Design review of an antibody Fv against an Actinomycetes polyketide cyclase/dehydrase/lipid transport protein

Target sequence: MRSVVVCGPRGDEDVWDRYVRPARWPEWSPQIRSVDYPAETLAASTSGIVHGPAGLRVEFEVLDVVEQAAVRSWSWSVSAAGLRMHLRHTVEAAGTGTKTGLTVSGFAPAVLGYLPIARLALHRLVS

Starting heavy (HC) and light (LC) variable domains, each numbered sequentially: VH: QVQLTESGPGLVAPSQSLSITCTVSGFSLTDFSVHWVRQPPGKGLEWLVVINSNGKAYYNSALKSRLSISKDNSKSQVFLKMNSLQTDDTAMYYCARMAFEGYWGQGTTLTVSS VL: DIELTQSPATLSVTPGDSVSLSCRASQSVTFQLHWYQQKSHESPRLLIKYISTLLSGIPSRFSGSGSGTDFTLSINSVETEDFGMYFCQQRAQLPFTFGGGTKLEIK

The two are predicted to dock like this:
């Protein structure tokens, strides 16, 4: 299990909106080209497909979305070529900006390879 | 190997309560949602409820007043309770992990009869 | 709730025939249409997810197509083990719902 924390100046309501609208994920996440998802915003127990570069296809299930709390969070399970990861995202206010967290668990080489990409994406998310 | 196994009482009288257990192996209940689905004899499938990784539940609104779901992550068990049983609740009851591979248990029969 | 209507209710064929089973949704389910096979006295078995993605171990004679509200499961050259019930399922929104099923039976 590995964790990343990134802070930035973007307001926490806008950061949360960027998270819970999968159509917006390509705007800040460099590894995401498009997302197939049946709704405008994330809902628990729903699923979708992330399309990445070179035809990479990642299936996912949204596990939880907690919006009514001081620290908002959502989590999901992902599968690509049989490799699994579980991801938990947090968003909380930090002054007028945002503190974001990501916890990743799963197949260790995949987790370690993802962390640099995740750190870049989170920096873009909160900028 | 992923497995789900339902166990329940088999025969229950009308107006009583049903309690069914789903025991899972090969995955953690903290990583997946588990669903309950029923199938009356010779009929189609009816989705009942889902419990997600953190224990929150979303119920079929037609049955919400009579259903409750809970789980014990350390025992790898999901528990379904249904109150005020009637004869039309007679069905096969399945638990399922629908994400990715779509694993289903073998089902357990409930007969509601006096 | 999203209603799924399957047709025909029963399809009687000879092994070797090719068949198509229809599933129509009351509103768009986007890509969230899945197909199950259920043989007598067995639990449902997921065959196809996301319209057209075959599960591991499913024979290539099975295929899925469609979009939005109109979907098709095709079996190219039916084999004797293929007889049974077929259900479509939507996972676009809760409650998840199933079609009424198509029975594939020997002529």
């Amino acid at each position: 299990m590995r964790s990343v924390v990134v802070c930035g100046p973007r307001g926490d309501e806008d950061v949360w909106d960027r998270y819970v609208r999968p159509a917006r994920w390509p705007e800040w996440s460099p590894q995401i080209r498009s997302v197939d998802y049946p709704a405008e915003t994330l809902a628990a127990s729903t699923s979708g497909i992330v399309h990445g570069p070179a035809g990479l296809r990642v299936e996912f299930e949204v596990l939880d979305v907690v919006e009514q709390a001081a620290v908002r969070s959502w989590s999901w399970s992902v599968s690509a070529a049989g490799l699994r990861m579980h991801l938990r995202h947090t968003v909380e206010a930090a002054g007028t900006g945002t503190k974001t967290g990501l916890t990743v668990s799963g197949f260790a080489p995949a987790v370690l390879g993802y962390l640099p990409i995740a750190r870049l994406a989170l920096h873009r998310l909160v900028s | 190997q992923v497995q789900l196994t339902e166990s329940g009482p088999g025969l229950v009288a009308p107006s009583q309560s049903l309690s069914i257990t789903c025991t899972v192996s090969g995955f953690s209940l903290t990583d997946f949602s588990v669903h309950w689905v029923r199938q009356p004899p010779g009929k189609g499938l009816e989705w009942l409820v889902v419990i997600n990784s953190n224990g929150k539940a979303y119920y079929n609104s037609a049955l919400k007043s009579r259903l409750s779901i809970s789980k014990d992550n350390s025992k790898s068990q999901v528990f379904l309770k249904m109150n005020s049983l009637q004869t039309d609740d007679t069905a096969m009851y399945y638990c399922a992990r629908m994400a990715f591979e779509g694993y289903w248990g073998q089902g357990t029969t409930l007969t509601v009869s006096s | 709730d999203i209603e799924l209507t399957q047709s025909p209710a029963t399809l009687s064929v000879t092994p070797g025939d090719s068949v198509s089973l229809s599933c129509r949704a009351s509103q768009s389910v986007t890509f969230q249409l899945h197909w199950y096979q259920q043989k007598s006295h067995e639990s449902p078995r997921l065959l196809i997810k996301y319209i057209s993605t075959l599960l591991s171990g499913i024979p290539s004679r099975f295929s899925g197509s469609g979009s939005g509200t109109d979907f098709t499961l095709s079996i190219n050259s039916v084999e004797t083990e293929d007889f049974g019930m077929y259900f479509c399922q939507q996972r676009a929104q809760l409650p998840f719902t199933f079609g009424g099923g198509t029975k594939l039976e020997i002529k």

All structures and effects described here are computed, and none rests on a binding measurement.

Trial 1. Glycine in place of HC Ala57, in CDR-H2, is predicted to boost binding greatly and enters the parent sequence. Neither residue makes steady contact with the target, but new hydrogen bonds appear elsewhere: HC Asn52 and Ser53 reach target Asp64, and HC Ser33 forms a backbone bond with target Glu61. Glycine's conformational freedom may let the loop settle against this acidic strand.

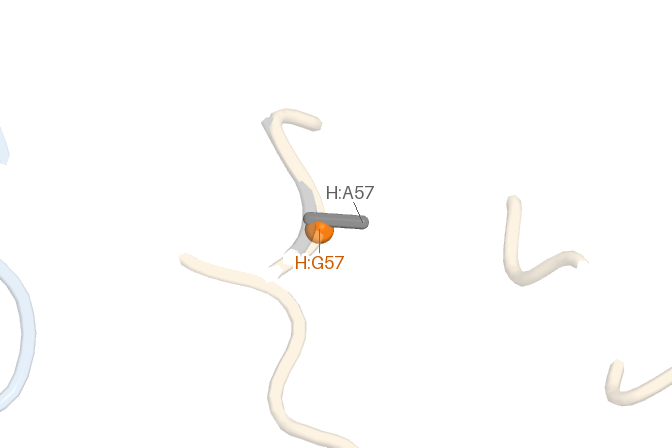
Glycine in place of HC Ala57, with no target residue near enough to draw; close-ups show old side chains in gray, new ones in orange and target residues in blue. These views use one predicted model apiece and draw its polar contacts as dashes; a bond that most other predictions lack is treated as absent in the text.

Trial 2. Isoleucine in place of HC Phe32, glutamine in place of HC Val50 and tyrosine in place of HC Arg97 are together expected to hurt, so the parent sequence stands. Gln50 hydrogen-bonds to target Ser45, and Tyr97 replaces a like-charge pairing with target Arg84 by a hydrogen bond. However, Ile32 only grazes target Leu63, HC Ser33 loses its bond to target Glu61, and packing is lost at target Leu63 and Glu59. These losses may outweigh the new bonds, though no single mutation can be blamed.

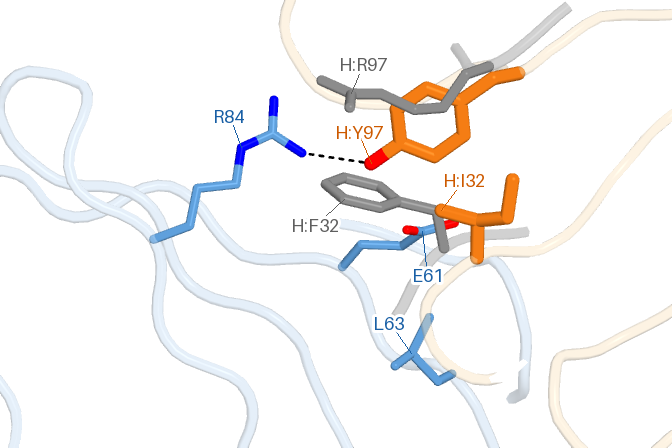
Isoleucine at HC 32 and tyrosine at HC 97, with target Glu61, Leu63 and Arg84.

Trial 3. Leucine in place of HC Asp31, with tyrosine in place of HC Val50, is predicted to be severely damaging and is dropped. Asp31 makes a backbone hydrogen bond with target Ser77 and rests against target His86, while Val50 lies against target Ser45. The variant cannot be placed reliably on the target, so lost polarity and added bulk are both only possible causes.

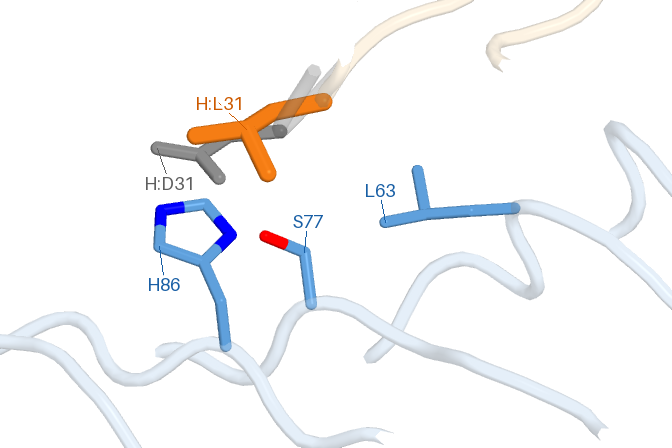
Leucine at HC 31, with target Leu63, Ser77 and His86.

Trial 4. Glutamate in place of HC Asp31 is predicted to diminish binding, and aspartate stays. This CDR-H1 position keeps its charge and its contacts, and even adds a hydrogen bond to target His86. The contacts do not explain the decline, though the longer side chain may be costlier to hold in place.

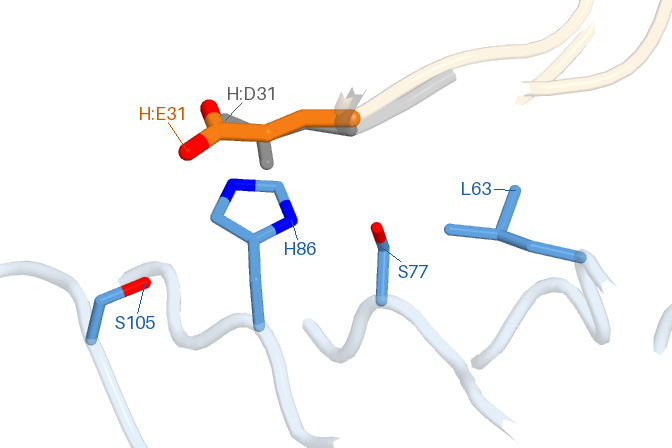
Glutamate at HC 31, with target Leu63, Ser77 and His86.

Trial 5. Tryptophan in place of HC Arg97, combined with arginine in place of LC Lys49, is expected to hurt and is not kept. Trp97, in CDR-H3, lies against target Arg84 and hydrogen-bonds to target Glu61, while HC Ser33 loses its backbone bond to that glutamate. Arg49 preserves the salt bridge to target Glu59 but brings positive charge near target Arg57. Either mutation could carry the cost.

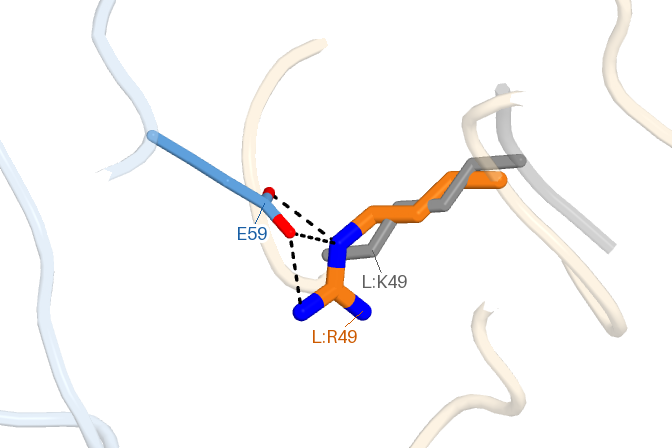
Arginine at LC 49, with target Glu59.

Trial 6. Lysine in place of LC Thr30 is predicted to be advantageous and joins the parent sequence. The threonine, in CDR-L1, scarcely reaches Pro38 in a target loop. Lysine lies against the proline and hydrogen-bonds to its backbone, suggesting that a longer side chain ending in a donor suits this spot.

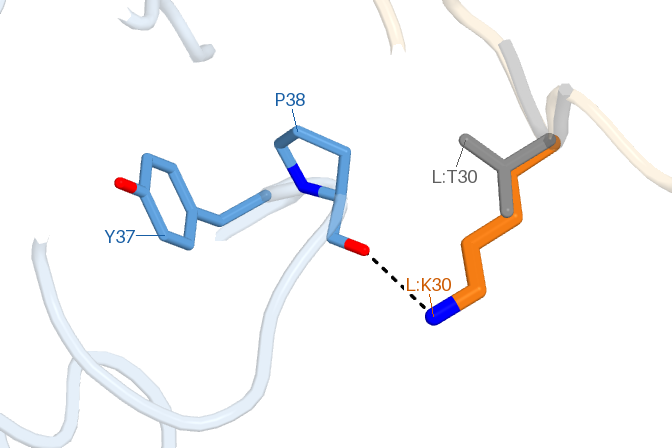
Lysine at LC 30, with target Tyr37 and Pro38.

Trial 7. Isoleucine in place of HC Val34 and aspartate in place of HC Asn52 are jointly expected to help, and both are carried forward. Position 34 has no steady target contact before or after. Asp52 gives up the asparagine's hydrogen bonds to target Asp64 and the Leu63 backbone, resting on target Ala44 instead. HC Asn54 also loses its bonds to target Asp64, while HC Ser33 gains packing on target Ser45. These contacts offer little explanation for the gain, which cannot be assigned to either mutation.

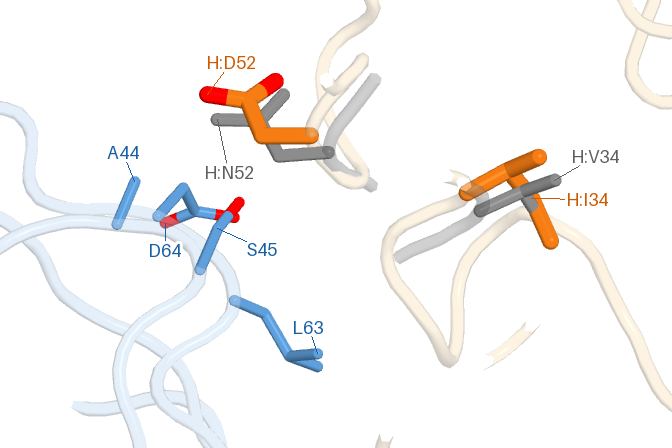
Aspartate at HC 52 and isoleucine at HC 34, with target Ala44, Ser45, Leu63 and Asp64.

Trial 8. Isoleucine in place of HC Phe100 is predicted to diminish binding sharply, leaving the parent sequence unchanged. The CDR-H3 phenylalanine spreads over target strand residues Glu59, Phe60, Ser77, Val78, Ser79 and Arg84. Isoleucine reaches only Ser79, and LC Gln32 loses a hydrogen bond to target Ser47. Hydrophobicity alone appears insufficient where a flat ring covers so much surface.

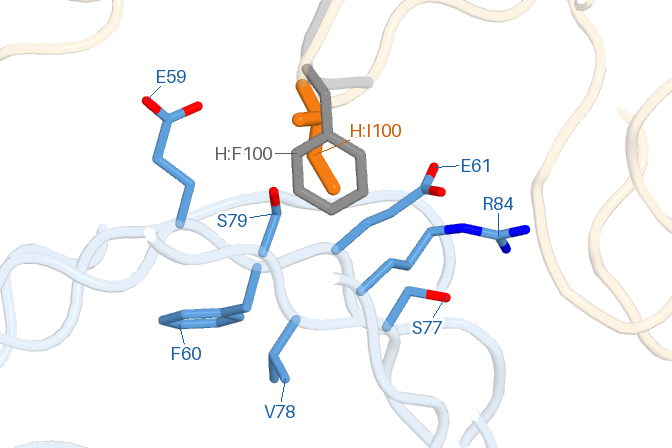
Isoleucine at HC 100, with target Glu59, Phe60, Ser77, Val78, Ser79 and Arg84.

Trial 9. Leucine in place of HC Ser53, with tryptophan in place of HC Phe100, is expected to hurt badly, and neither is kept. Trp100 covers the same target residues as phenylalanine. Leu53 lies against target Leu63, with a backbone bond to it, but cannot keep serine's hydrogen bond to target Asp64, although HC Asn54 gains one. HC Asp31 loses a bond to target His86, and HC Ser33 loses contacts with target Ser45 and Glu61. Either larger side chain might be displacing CDR-H1.

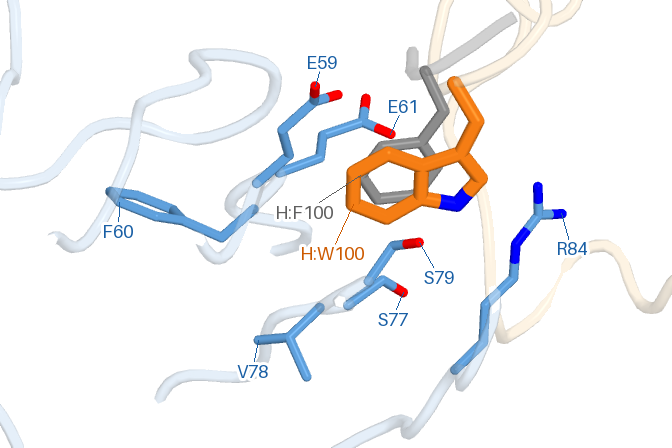
Tryptophan at HC 100, with target Glu59, Phe60, Ser77, Val78, Ser79 and Arg84.

Trial 10. Methionine in place of HC Tyr58 is predicted to be tolerated, but brings no gain and is not adopted. The CDR-H2 tyrosine rests on Ala44 in a target loop, whereas methionine makes no steady contact. That interaction therefore seems to contribute little.

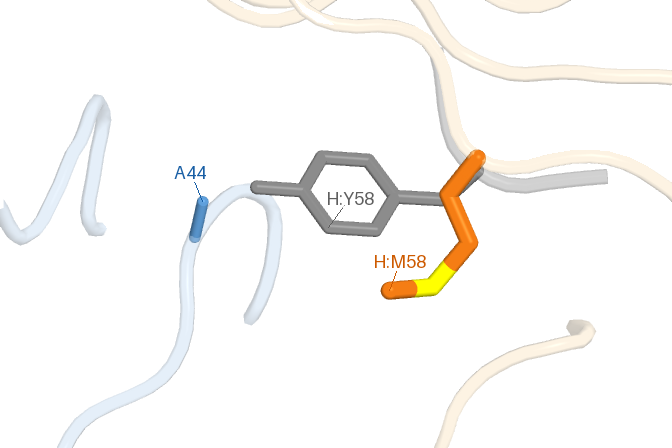
Methionine at HC 58, with target Ala44.

Trial 11. With arginine in place of HC Phe100, the mutation is predicted to be highly damaging, and phenylalanine stays. No reliable binding arrangement emerges, so new contacts cannot be read. Although target Glu59 offers an opposite charge, a flexible cation presumably cannot replace the ring's packing and might be repelled by target Arg84.

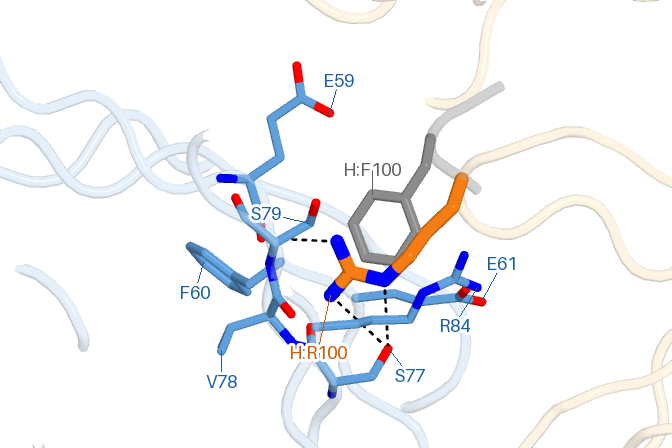
Arginine at HC 100, with target Glu59, Phe60, Ser77, Val78, Ser79 and Arg84.

Trial 12. Tyrosine in place of LC Thr53 is predicted to leave binding about the same, so threonine remains. This CDR-L2 position exchanges a hydrogen bond to target Arg57 for packing against it. The two interactions may be of similar value, or both minor.

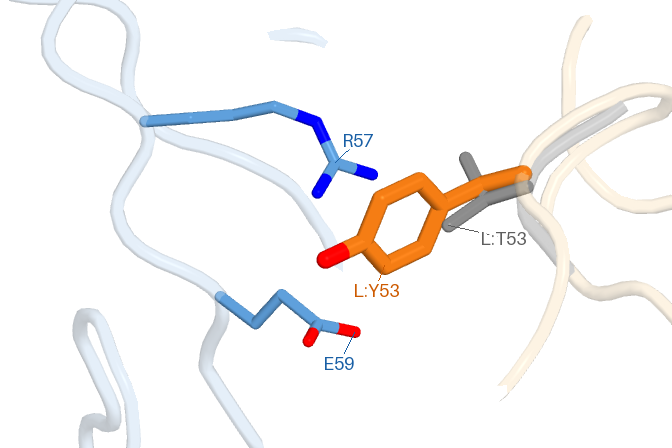
Tyrosine at LC 53, with target Arg57 and Glu59.

Trial 13. Arginine in place of LC Lys49, now alone, is predicted to be tolerated without benefit and is not retained. Both side chains reach from the framework to form a salt bridge with target Glu59, and arginine's proximity to target Arg57 carries no evident net cost. This points to HC Trp97 as the likelier liability in trial 5, although the parent sequence has since changed.

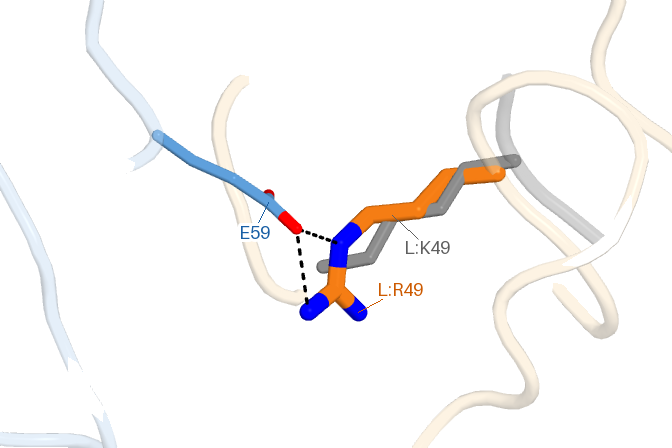
Arginine at LC 49, with target Glu59.

Trial 14. Tyrosine in place of HC Phe32, asparagine in place of HC Ser33 and glutamate in place of LC Phe31 are together predicted to boost binding, and all enter the parent sequence. Where Phe32 only brushes the target, Tyr32 hydrogen-bonds to target Arg84 and rests against target His86. Asn33 keeps the bond to target Ser45 and trades the one to target Glu61 for packing and a bond to the backbone of target Leu63. HC Asp52 and Asn54 also gain contacts with target Asp64.

Meanwhile, LC Glu31 gives up phenylalanine's packing on target Tyr37, Pro38, Gly48 and Ile49, and sits beside the like-charged target Asp36. HC Asp31, LC Lys30 and LC Gln32 each lose a hydrogen bond. The HC gains plausibly outweigh these losses, but no mutation is tested separately.

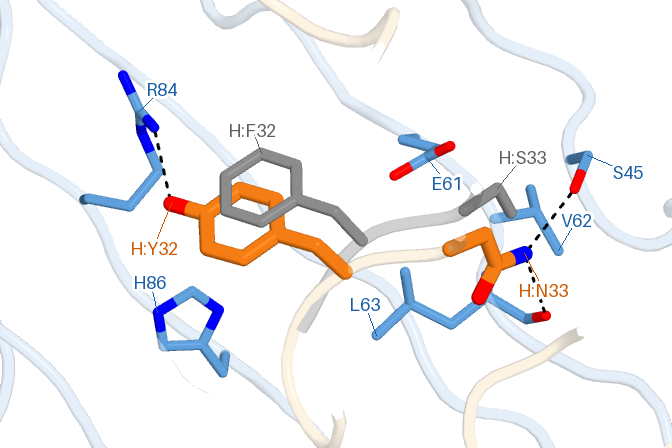
Asparagine at HC 33 and tyrosine at HC 32, with target Ser45, Glu61, Leu63, Arg84 and His86.

Trial 15. Glutamate in place of HC Phe100 is expected to hurt severely and is discarded. As with arginine, the model finds no dependable placement for the antibody. With both charges and isoleucine faring so poorly, loss of the ring's broad packing is the likeliest shared cause.

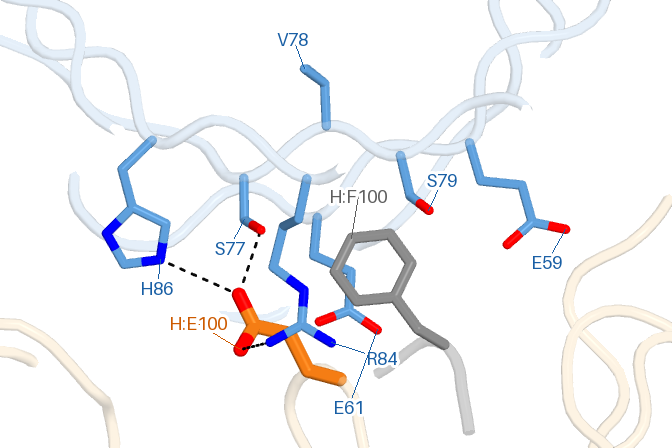
Glutamate at HC 100, with target Glu59, Ser77, Val78, Ser79 and Arg84.

Trial 16. Isoleucine in place of HC Asn54 is predicted to make little difference, and asparagine stays. Isoleucine still lies against target Asp64 but cannot hydrogen-bond to it through its side chain, suggesting that this CDR-H2 bond is dispensable.

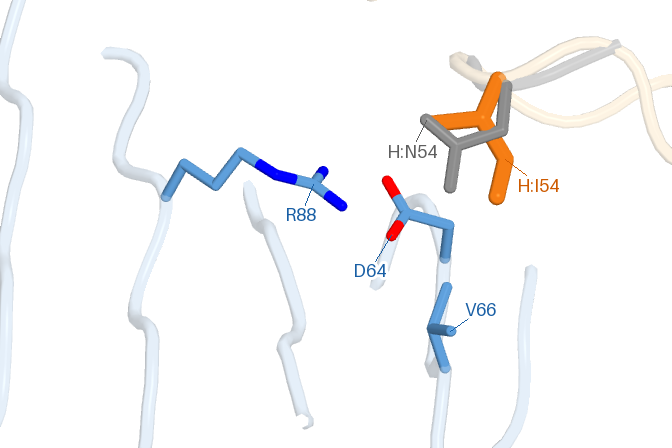
Isoleucine at HC 54, with target Asp64, Val66 and Arg88.

The best design comes from trial 14 and carries HC Tyr32, Asn33, Ile34, Asp52 and Gly57 with LC Lys30 and Glu31. Its interface is modelled with confidence, and it is predicted to bind far better than the starting design.

Final sequences: VH: QVQLTESGPGLVAPSQSLSITCTVSGFSLTDYNIHWVRQPPGKGLEWLVVIDSNGKGYYNSALKSRLSISKDNSKSQVFLKMNSLQTDDTAMYYCARMAFEGYWGQGTTLTVSS VL: DIELTQSPATLSVTPGDSVSLSCRASQSVKEQLHWYQQKSHESPRLLIKYISTLLSGIPSRFSGSGSGTDFTLSINSVETEDFGMYFCQQRAQLPFTFGGGTKLEIK

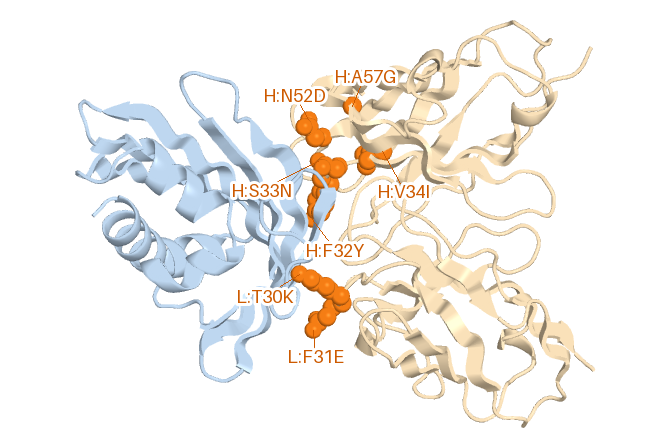
The final complex, with the target in pale blue, the antibody in pale orange and side chains that differ from the start as orange spheres.

Against this target, the predictions most clearly favor phenylalanine at HC 100, spread over target Glu59, Phe60, Ser77 to Ser79 and Arg84, and glycine at HC 57, which seems to act indirectly. Around the ring they favor polar side chains: HC Asp31 by target Ser77 and His86, HC Tyr32 at target Arg84, HC Asn33 at target Ser45 and Leu63, and HC Ser53 at target Asp64. Support for Tyr32 and Asn33, as for HC Ile34, HC Asp52 and LC Glu31, comes only from combined mutations. On the LC, the predictions favor lysine at position 30 beside target Pro38 and accept lysine or arginine at 49 opposite target Glu59. HC 54, HC 58 and LC 53 each tolerate the substitute tried.

The predictions argue against isoleucine or a charged residue at HC 100, and against lengthening HC Asp31 to glutamate. Larger side chains at HC 50, leucine at HC 31 or 53, aromatics at HC 97 and tryptophan at HC 100 call for caution, though each fares poorly only in combination. An extra hydrogen bond or the removal of a like-charge pairing is not enough, by itself, to signal better predicted binding.